Client: The target is a DUF6221 family protein from Streptomyces, possibly just one domain of it, and the binder is a nanobody. Target sequence: MIELIRWLGEQLDEDERIARAAADYDDGAAHDVVGPPGTWSCLDEAQWFGPQYRGGVIAPRIGQVNAPELGAHTARHDPARVLREIEAKRDLVRFATGIHDHHETFTTGVAARLEKTLRLYALAYADRPGYREEWKP
Starting nanobody sequence: EVQLQASGGGLVQPGGSLRLSCAASGITFRGVLLSWYRQAPGKQREVVATIFNELLIFYQDSVEGRFTISRDMAKNTVYLQMNSLKPEDTAVYFCNAADPGRPDGNYWGQGTQVTVSS

Backbone model:
């Protein structure tokens, strides 16, 4: 369990770094962005995605795609959403770390369920270096 | 300096109730495991209940349904409500704070005696 906890924490660290960089991206255009950092929308006619600006003006654009479903997917998985998902996973990883490091004499039923839950979350990262096939369900 | 001060112990009859409190200073509760442990004479110290947040709460099987751990973030205090007390709950109860982000982040309060006797 400790190797899974450590490795999964490292995957969350890398994903958080990338998501924060995307949330803080500024191409130098001076506009009032509306909403939390890293919140994106998609305009179907323009197939554009990125932050909304005060007054509804869209500049600068983060990106443009050839199909509206690509823009909708990209905007729906914006940095703000990714960071909220990472935060929830970190609470679980921190709880598991605390159980492992500070409660080793604790009864094992919850610890066993927690390990299985962590293995399920680790499937999202099964293509990354250091993933161990023994963690697969 | 982190300090934990437990209180609320005492003598109670079987079936009775007690509420333990643990006031903390020098630490905030966000991202920290808060636990109650107990130690009966001649036995190893055992965890009774742990809270990380309102969704991540764990109880020892023997106390589940009878004991409730909670925390008050504004008062920086963790509680253990003990209902339907049994003689086997007699022990010294300790509060613990464990910060998973710090290797030396394991802190203990002084114990408070709980005695369940007719």
């Amino acid at each position: 369990m400790i190797e899974l906890i450590r490795w999964l924490g490292e995957q969350l660290d890398e994903d958080e770094r990338i998501a924060r960089a995307a949330a803080d991206y500024d191409d130098g255009a001076a506009h009032d962005v509306v909403g939390p950092p890293g919140t994106w929308s998609c305009l179907d006619e323009a197939q554009w995605f990125g932050p909304q600006y005060r007054g509804g003006v869209i500049a600068p654009r983060i990106g443009q795609v050839n199909a509206p479903e690509l823009g909708a997917h990209t905007a729906r998985h914006d940095p703000a959403r990714v960071l909220r998902e990472i935060e929830a996973k970190r609470d679980l990883v921190r709880f598991a770390t605390g159980i492992h490091d500070h409660h080793e004499t604790f009864t094992t039923g919850v610890a066993a369920r927690l390990e299985k839950t962590l293995r399920l979350y680790a499937l999202a990262y099964a293509d990354r270096p250091g993933y161990r096939e023994e963690w697969k369900p | 300096e982190v300090q934990l001060q437990a209180s609320g112990g005492g003598l109670v009859q079987p079936g009775g109730s007690l509420r333990l409190s643990c006031a903390a200073s020098g630490i905030t509760f966000r991202g920290v495991l808060l636990s109650w442990y107990r130690q009966a004479p001649g036995k190893q110290r055992e965890v009774v209940a742990t809270i990380f947040n309102e969704l991540l709460i764990f109880y020892q099987d023997s106390v589940e349904g009878r004991f409730t751990i909670s925390r008050d973030m504004a008062k920086n205090t963790v509680y253990l409500q003990m209902n339907s007390l049994k003689p086997e709950d007699t022990a010294v109860y300790f509060c613990n704070a464990a910060d998973p982000g710090r290797p030396d982040g394991n802190y203990w309060g002084q114990g408070t005696q709980v005695t369940v006797s007719s």
What does the target's site look like?

Consultant: It is a mostly helical patch running roughly from D91 to V110, mixing greasy surface (F95, F106, V110) with charge (D91, R94, D101) and two histidines, H102 and H103. Numbering simply counts along each chain. In the starting design, the binder's L33, F52 and L56 all pack on the target's F95. F52 also covers D91 and R94, F58 sits on V110, V47 on F106, A98 on H102, and P100 on T97 and G98. S35 and Y37 hydrogen-bond to H103. Structures and outcomes alike are computed, not measured: each verdict rests on a model's own rating of the interface, so real binding remains unknown.

Client: The first round pairs two CDR2 substitutions, F52->Q and N53->Y. F52 packs on the target's D91, R94 and F95, while N53 only grazes D91. Should I expect the pair to leave binding intact, or change it?

Consultant: Change it, for the worse, and by a wide predicted margin. The start remains the best design so far. The model finds no trustworthy placement for Q52 or Y53, so there are no new contacts to read. Possibly polar glutamine gives up the aromatic surface that F52 offers F95, but N53->Y changes too.

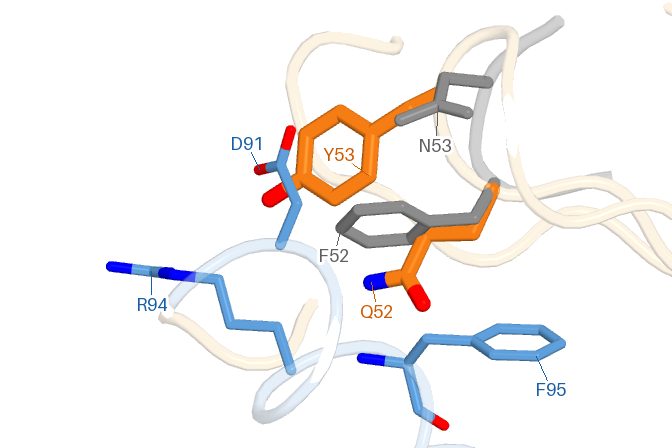
F52->Q and N53->Y laid onto the earlier pose, near target D91, R94 and F95; old side chains are gray, new ones orange, target residues blue. Here and below, any dashes link polar atoms that lie close in one sampled model; some don't hold up in repeat predictions, and the text doesn't count them.

Client: Next, L56->F in CDR2 with A98->S in CDR3. L56 packs on the target's F95, and A98 on its H102. Is this variant an improvement over the best design so far?

Consultant: No, it is predicted to be a step backward, so the start is still the one to beat. Neither F56 nor S98 is placed reliably. Both changes are modest, and the contacts don't explain the loss.

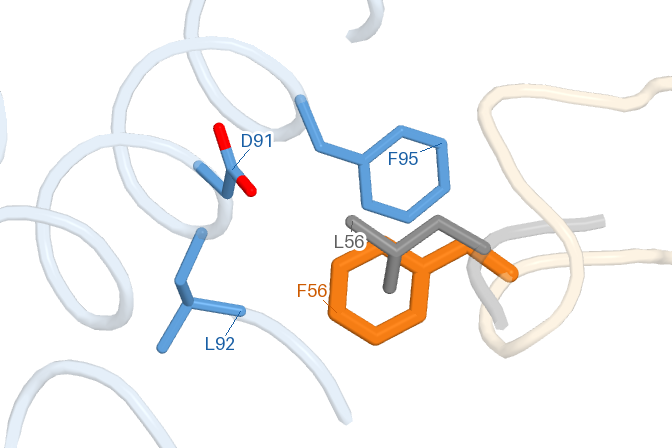
L56->F beside the target's D91, L92 and F95.

Client: This round takes G31->H in CDR1 and A98->H in CDR3. G31 has no steady contact with the target; A98 packs on the target's H102. Is predicted binding higher or lower?

Consultant: Higher, and the double variant becomes the best design so far. H31 hydrogen-bonds to the target's E87 and R94 and packs on R94. H98 hydrogen-bonds to D101 and packs on D101 and H102. The likely gain is polar, aromatic side chains where glycine and alanine offer no side-chain hydrogen bond, though the credit can't be split between them.

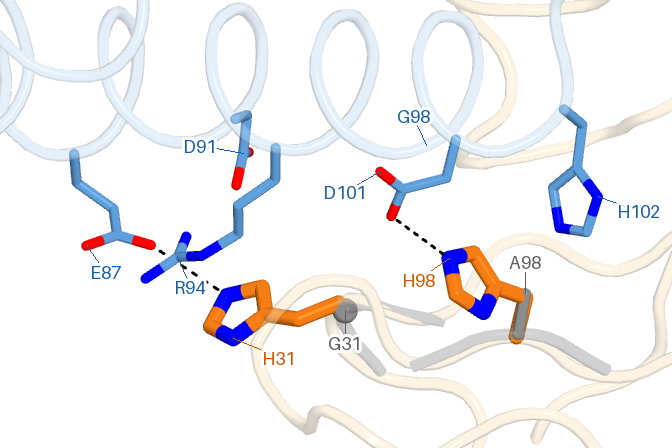
G31->H and A98->H, with the target's E87, D91, R94, G98, D101 and H102.

Client: Four CDR2 substitutions come together now: F52->Y, L56->Y, F58->V and Y59->V. F52 packs on the target's D91, R94 and F95, L56 on F95, and F58 on F106 and V110. Y59 touches nothing steadily. Does binding stay intact, or change?

Consultant: It changes for the better, by prediction, and all four are carried forward. Y52 keeps F52's packing and adds a hydrogen bond to D91. Y56 reaches D91, L92 and F95, and V58 covers F95, F106 and V110. V59 still has no steady contact. Tyrosine probably helps by pairing an aromatic ring with a polar hydroxyl, but no single change is isolated.

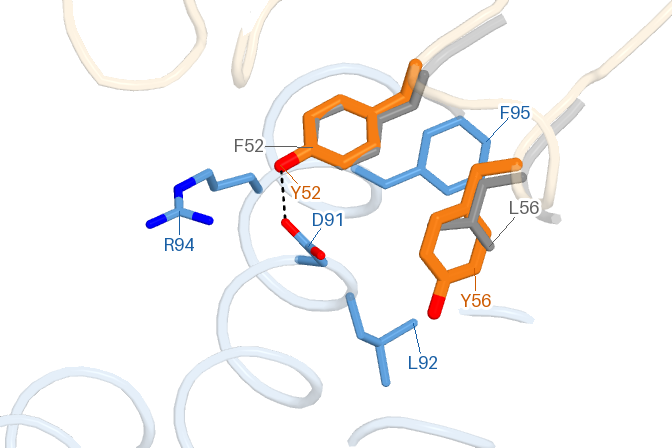
F52->Y and L56->Y against the target's D91, L92, R94 and F95.

Client: Then L33->I in CDR1 with N106->Q in CDR3. L33 packs on the target's F95 and G98; N106 just brushes H102. Is this an improvement?

Consultant: No, a large step backward in the predictions, and the best design so far is unchanged. Neither new side chain gets a dependable position. Isoleucine is about as greasy as leucine, so lost greasiness is a poor explanation, and the contacts offer no other.

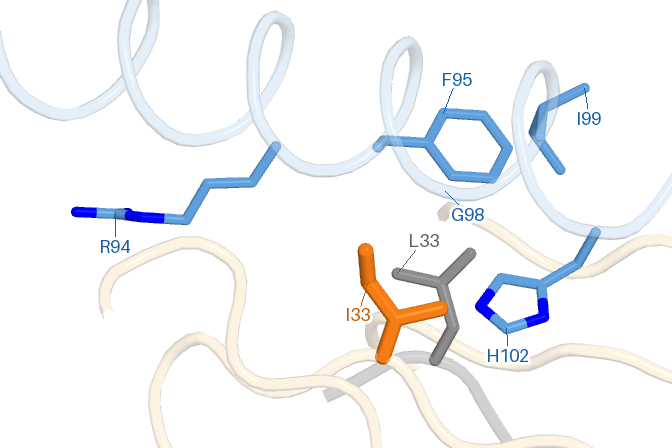
L33->I near the target's R94, F95, G98, I99 and H102.

Client: The following round combines L33->P, Y52->P and V58->A. L33 packs on the target's F95 and G98. Y52 hydrogen-bonds to D91 and packs on D91, R94 and F95, while V58 covers F95, F106 and V110. Higher or lower?

Consultant: Much lower, as modelled, so none of the three is kept. The model can't settle P33, P52 or A58. One plausible factor is that proline at 52 has neither tyrosine's aromatic ring nor its hydroxyl, though all three positions changed at once.

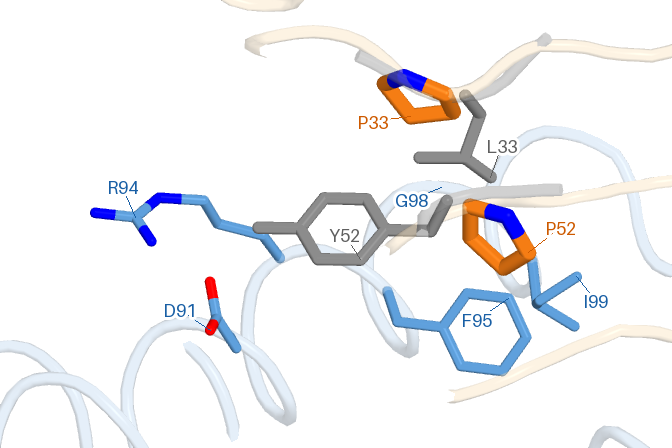
L33->P and Y52->P laid onto the earlier pose, with target D91, R94, F95, G98 and I99.

Client: What about Y56->V, P100->H and N106->T? Y56 packs on the target's D91, L92 and F95, P100 in CDR3 on R94 and T97, and N106 barely meets H102. Should I expect binding to hold, or change?

Consultant: Change, for the worse, with a large predicted drop; the earlier best stands. V56, H100 and T106 all lack a reliable pose. Valine is smaller than tyrosine and has no ring to lay on F95, which may contribute, but the round can't single it out.

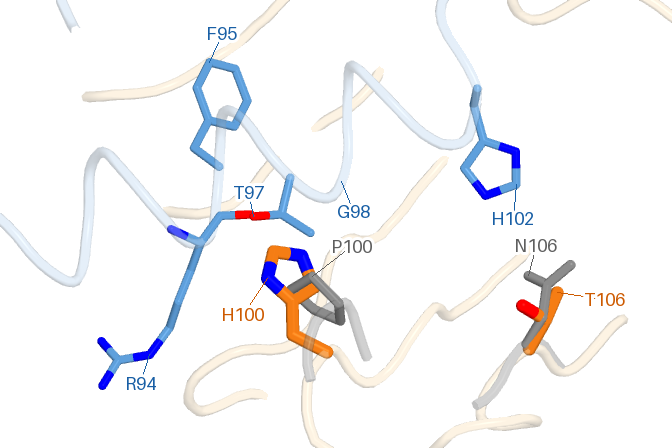
P100->H and N106->T laid onto the earlier pose, near the target's R94, F95, T97, G98 and H102.

Client: Now L33->A, Y52->V and V58->Q. The old residues are those of the proline round: L33 on the target's F95 and G98, Y52 bonded to D91 and packed around it, V58 on F95, F106 and V110. Is the variant better than the best so far?

Consultant: No, it is predicted to fall far behind, and nothing carries over. No confident contacts emerge for A33, V52 or Q58. The trio trades away size, aromaticity and greasiness respectively, a likely poor exchange on this mostly greasy stretch.

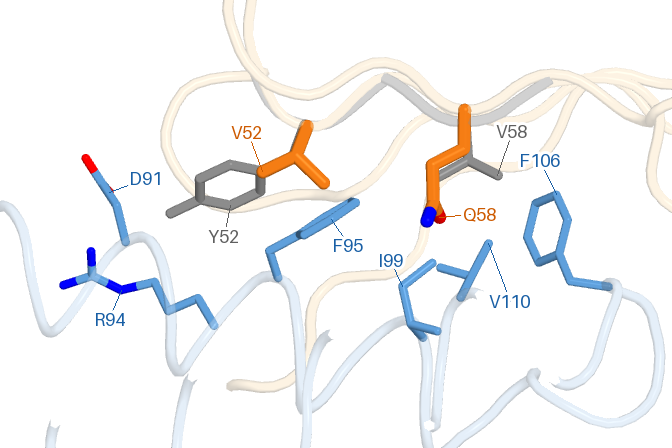
Y52->V and V58->Q laid onto the earlier pose, with target D91, R94, F95, I99, F106 and V110.

Client: This round has L33->F, N53->I and Y56->F. L33 packs on the target's F95 and G98, N53 skims D91, and Y56 packs on D91, L92 and F95. Is binding higher or lower?

Consultant: Lower, and by a lot, according to the model, so the best design so far holds. F33, I53 and F56 are all left without a believable placement. Phenylalanine is bulkier than leucine, so crowding at 33 is possible, but the contacts don't show it.

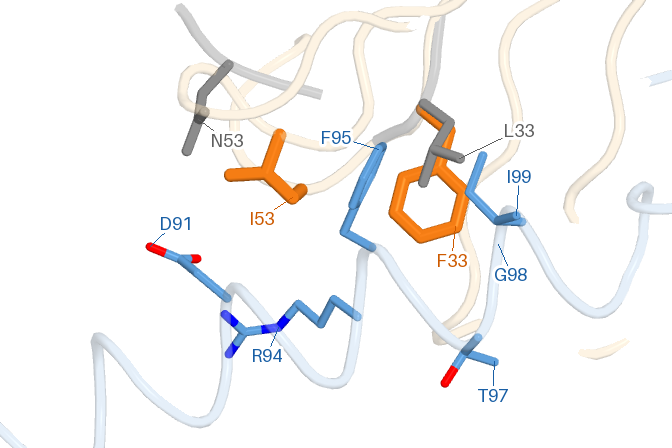
L33->F and N53->I laid onto the earlier pose, near target D91, R94, F95, T97, G98 and I99.

Client: And L33->F with Y52->F? L33 packs on the target's F95 and G98; Y52 packs on D91, R94 and F95 and hydrogen-bonds to D91. Intact or changed?

Consultant: Changed, much for the worse in the prediction, and the pair is dropped. Neither F33 nor F52 is positioned with confidence. F52 has no hydroxyl, so it cannot replace Y52's side-chain hydrogen bond to D91; how much that matters beside L33->F is unclear.

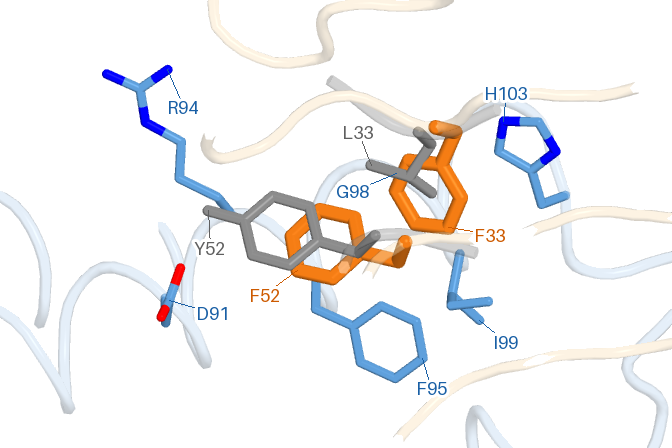
L33->F and Y52->F with the target's D91, R94, F95, G98, I99 and H103.

Client: Four at once: H31->N, Y52->F, Y56->L and H98->A. H31 hydrogen-bonds to the target's E87 and R94 and packs on R94. Y52 bonds to D91 and packs on D91, R94 and F95. Y56 covers D91, L92 and F95, and H98 bonds to D101 and packs on H102. Is it an improvement?

Consultant: No, a step backward by prediction, and the best design so far keeps its place. Here the contacts are readable: N31 still packs on R94, F52 and L56 keep their packing partners, and A98 stays on H102. What disappears is every hydrogen bond these side chains made, which probably accounts for some of the loss.

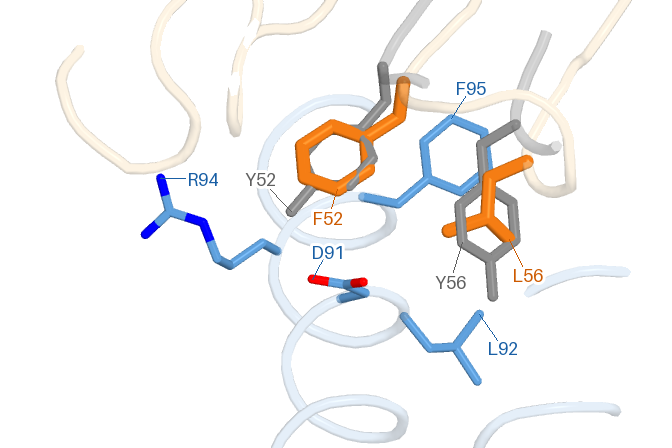
Y52->F and Y56->L against the target's D91, L92, R94 and F95.

Client: A related set is H31->N, Y56->L and H98->G. The old contacts are the same: H31 on the target's E87 and R94, Y56 on D91, L92 and F95, H98 on D101 and H102. Higher or lower?

Consultant: Lower, the model predicts, so it isn't adopted. N31 keeps a hydrogen bond to R94 and packs there, and L56 holds its packing. G98 makes no steady contact, though the backbone of the binder's G101 gains a hydrogen bond to D101. Elsewhere, L33 loses F95 and Y52 loses its bond to D91. Glycine has no side chain to do histidine's work, a likely part of the cost.

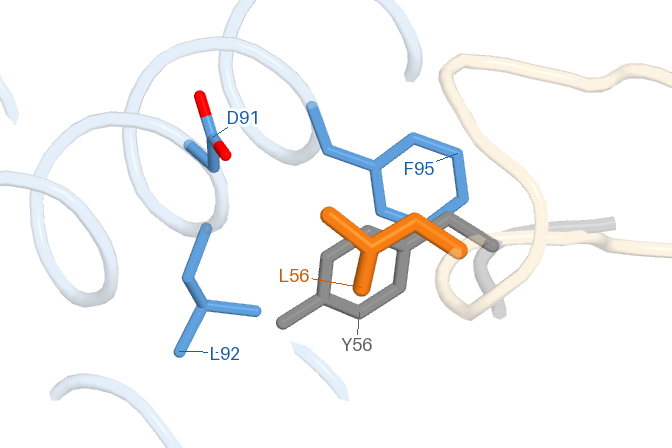
Y56->L beside the target's D91, L92 and F95.

Client: Consider Y56->V, V58->E and H98->K. Y56 packs on the target's D91, L92 and F95, V58 on F95, F106 and V110, and H98 packs on H102 and hydrogen-bonds to D101. Does binding survive?

Consultant: It changes sharply for the worse, as computed, and the current best remains. V56, E58 and K98 have no settled pose. Glutamate would bring charge to the greasy F95, F106 and V110, a probable mismatch, though the other two substitutions may weigh in as well.

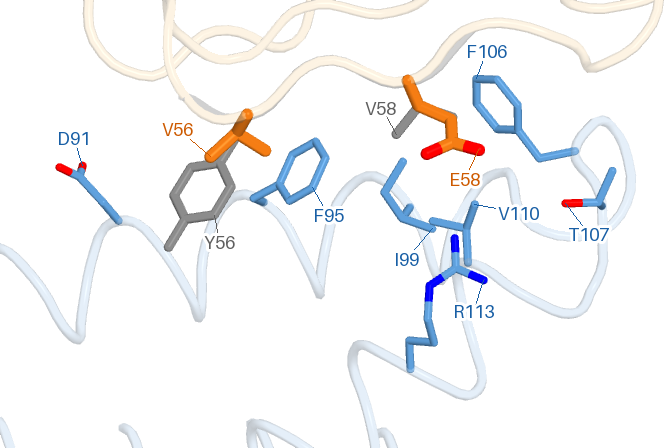
Y56->V and V58->E laid onto the earlier pose, near target D91, F95, I99, F106, T107, V110 and R113.

Client: Next come T50->I in CDR2, with D99->I and N106->W in CDR3. T50 packs on the target's F106, D99 has no steady contact, and N106 only touches H102 lightly. Is this better than the best design so far?

Consultant: Yes, a predicted improvement, and it becomes the new best. I50 packs on the target's I99 and H102, W106 packs on D101 and H102, and the binder's own I99 merely grazes D101. L33 shifts from F95 onto the target's I99 and H102, and S35 hydrogen-bonds to H102. Larger, greasier side chains at 50 and 106 likely cover more surface, but the three arrive together.

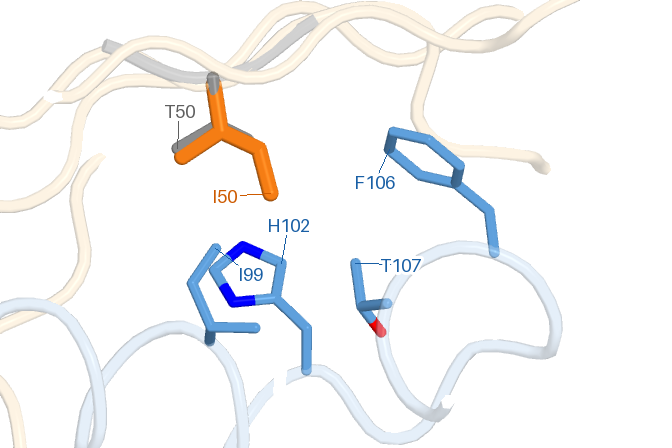
T50->I with the target's I99, H102, F106 and T107.

Client: From there, H31->Y, L33->N, Y56->V and V59->M. H31 hydrogen-bonds to and packs on the target's R94. L33 packs on G98, I99 and H102, Y56 on D91, L92 and F95, and V59 barely reaches F106. Higher or lower?

Consultant: Far lower in the predictions, so all four are set aside. Y31, N33, V56 and M59 go without a reliable placement. Polar asparagine is a doubtful stand-in for greasy leucine against I99, though the round doesn't test it alone.

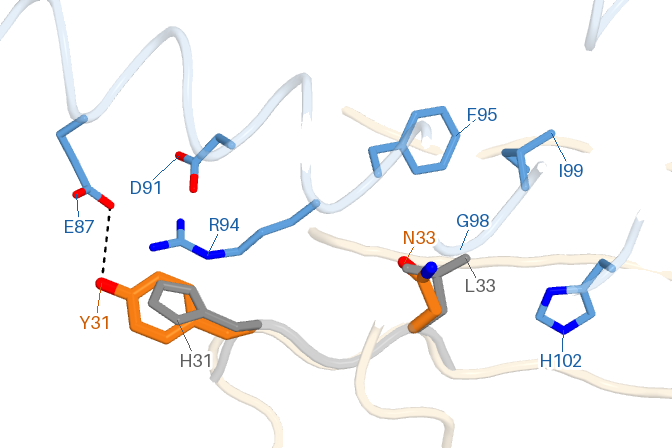
H31->Y and L33->N near the target's E87, D91, R94, F95, G98, I99 and H102.

Client: Then Y52->K, Y56->L and V59->I. Y52 hydrogen-bonds to the target's D91 and R94 and packs on D91, R94 and F95. Y56 packs on D91, L92 and F95, and V59 skims F106. Should I expect a change?

Consultant: Yes, for the worse and by a large predicted margin; the best design so far is untouched. K52, L56 and I59 can't be placed with confidence. Lysine lacks an aromatic ring and brings positive charge near the like-charged R94, a plausible but unisolated handicap.

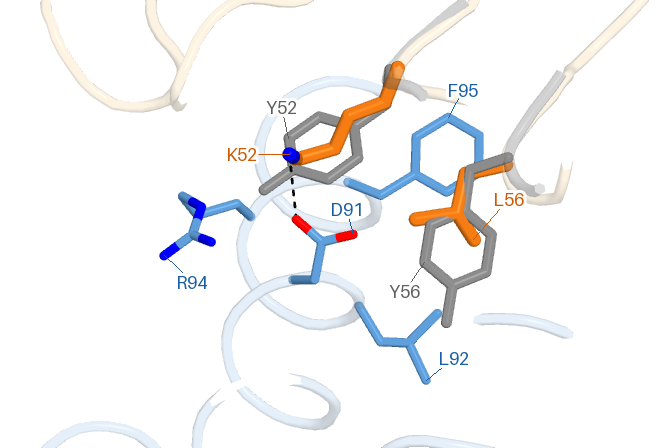
Y52->K and Y56->L with the target's D91, L92, R94 and F95.

Client: How about H31->Y, Y56->M and V59->Y? H31 bonds to and packs on the target's R94, Y56 covers D91, L92 and F95, and V59 just reaches F106. Is it an improvement?

Consultant: No, it's predicted to be on par, so the best design so far stays. Y31 packs on R94 without the hydrogen bond, M56 keeps all three of Y56's partners, and Y59 still only grazes F106. Y52 loses its bond to R94. Methionine is large and greasy enough to hold that packing, which may help offset the lost bonds.

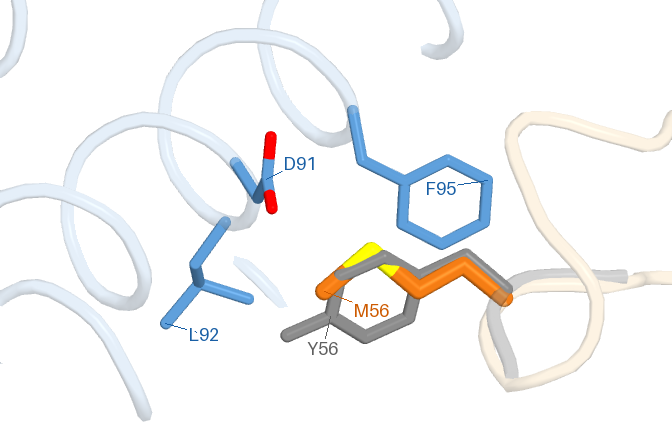
Y56->M beside the target's D91, L92 and F95.

Client: And H31->Q, H98->R and R102->Y? H31 bonds to and packs on the target's R94. H98 hydrogen-bonds to D101 and packs on D101 and H102, while R102 in CDR3 lightly touches D101. Higher or lower?

Consultant: Lower, by prediction, and the substitutions are not kept. Q31 packs on R94 but loses the hydrogen bond. R98 packs on D101 and H102 and forms a salt bridge with D101; Y102 has no steady contact. L33 and V58 gain F95, but L33 loses H102 and G101's backbone loses its bond to D101. Opposite charges suit R98 and D101, yet that apparently doesn't repay the losses.

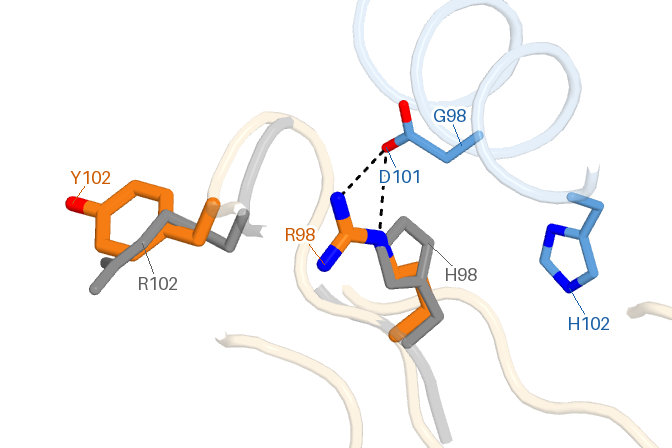
H98->R and R102->Y near the target's G98, D101 and H102.

Client: Which design is the overall best?

Consultant: The one that gained T50->I, D99->I and N106->W, on top of the histidine pair and the four CDR2 substitutions. It is predicted to be far better than the start, with moderate confidence in its interface. Final sequence: EVQLQASGGGLVQPGGSLRLSCAASGITFRHVLLSWYRQAPGKQREVVAIIYNELYIVVQDSVEGRFTISRDMAKNTVYLQMNSLKPEDTAVYFCNAHIPGRPDGWYWGQGTQVTVSS

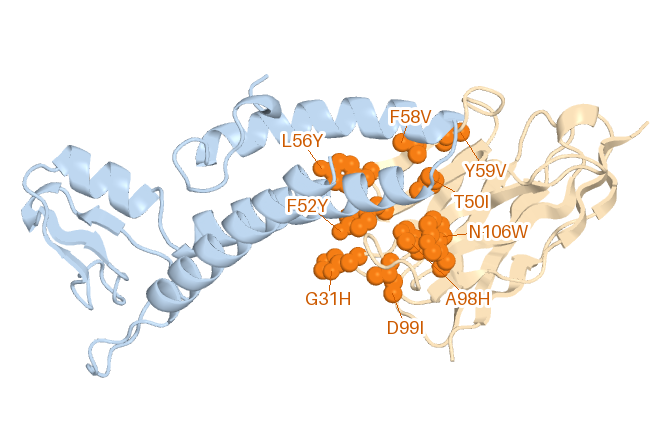
The whole final complex, target pale blue and binder pale orange, with side chains that differ from the start as orange spheres.

Client: So what does this target want from a binder?

Consultant: The predictions favor an aromatic, hydroxyl-bearing Y52 over the target's D91, R94 and F95; every replacement of it sits in a losing round. Beside it, 56 wants a large side chain: tyrosine is the safest choice, methionine appears in the level round, and valine only in heavy losses. Keep L33, since every swap there accompanies a large drop, and keep V58 greasy, away from charge or polarity. Histidine is favored at 31, near R94, and at 98, near D101 and H102. Tyrosine at 31 has mixed results, and neither lysine nor arginine at 98 comes out ahead despite D101's negative charge. I50 and W106 add greasy cover around I99 and H102, though they were only tried together. Most of these lessons come from combined substitutions, so they are leanings, not proof.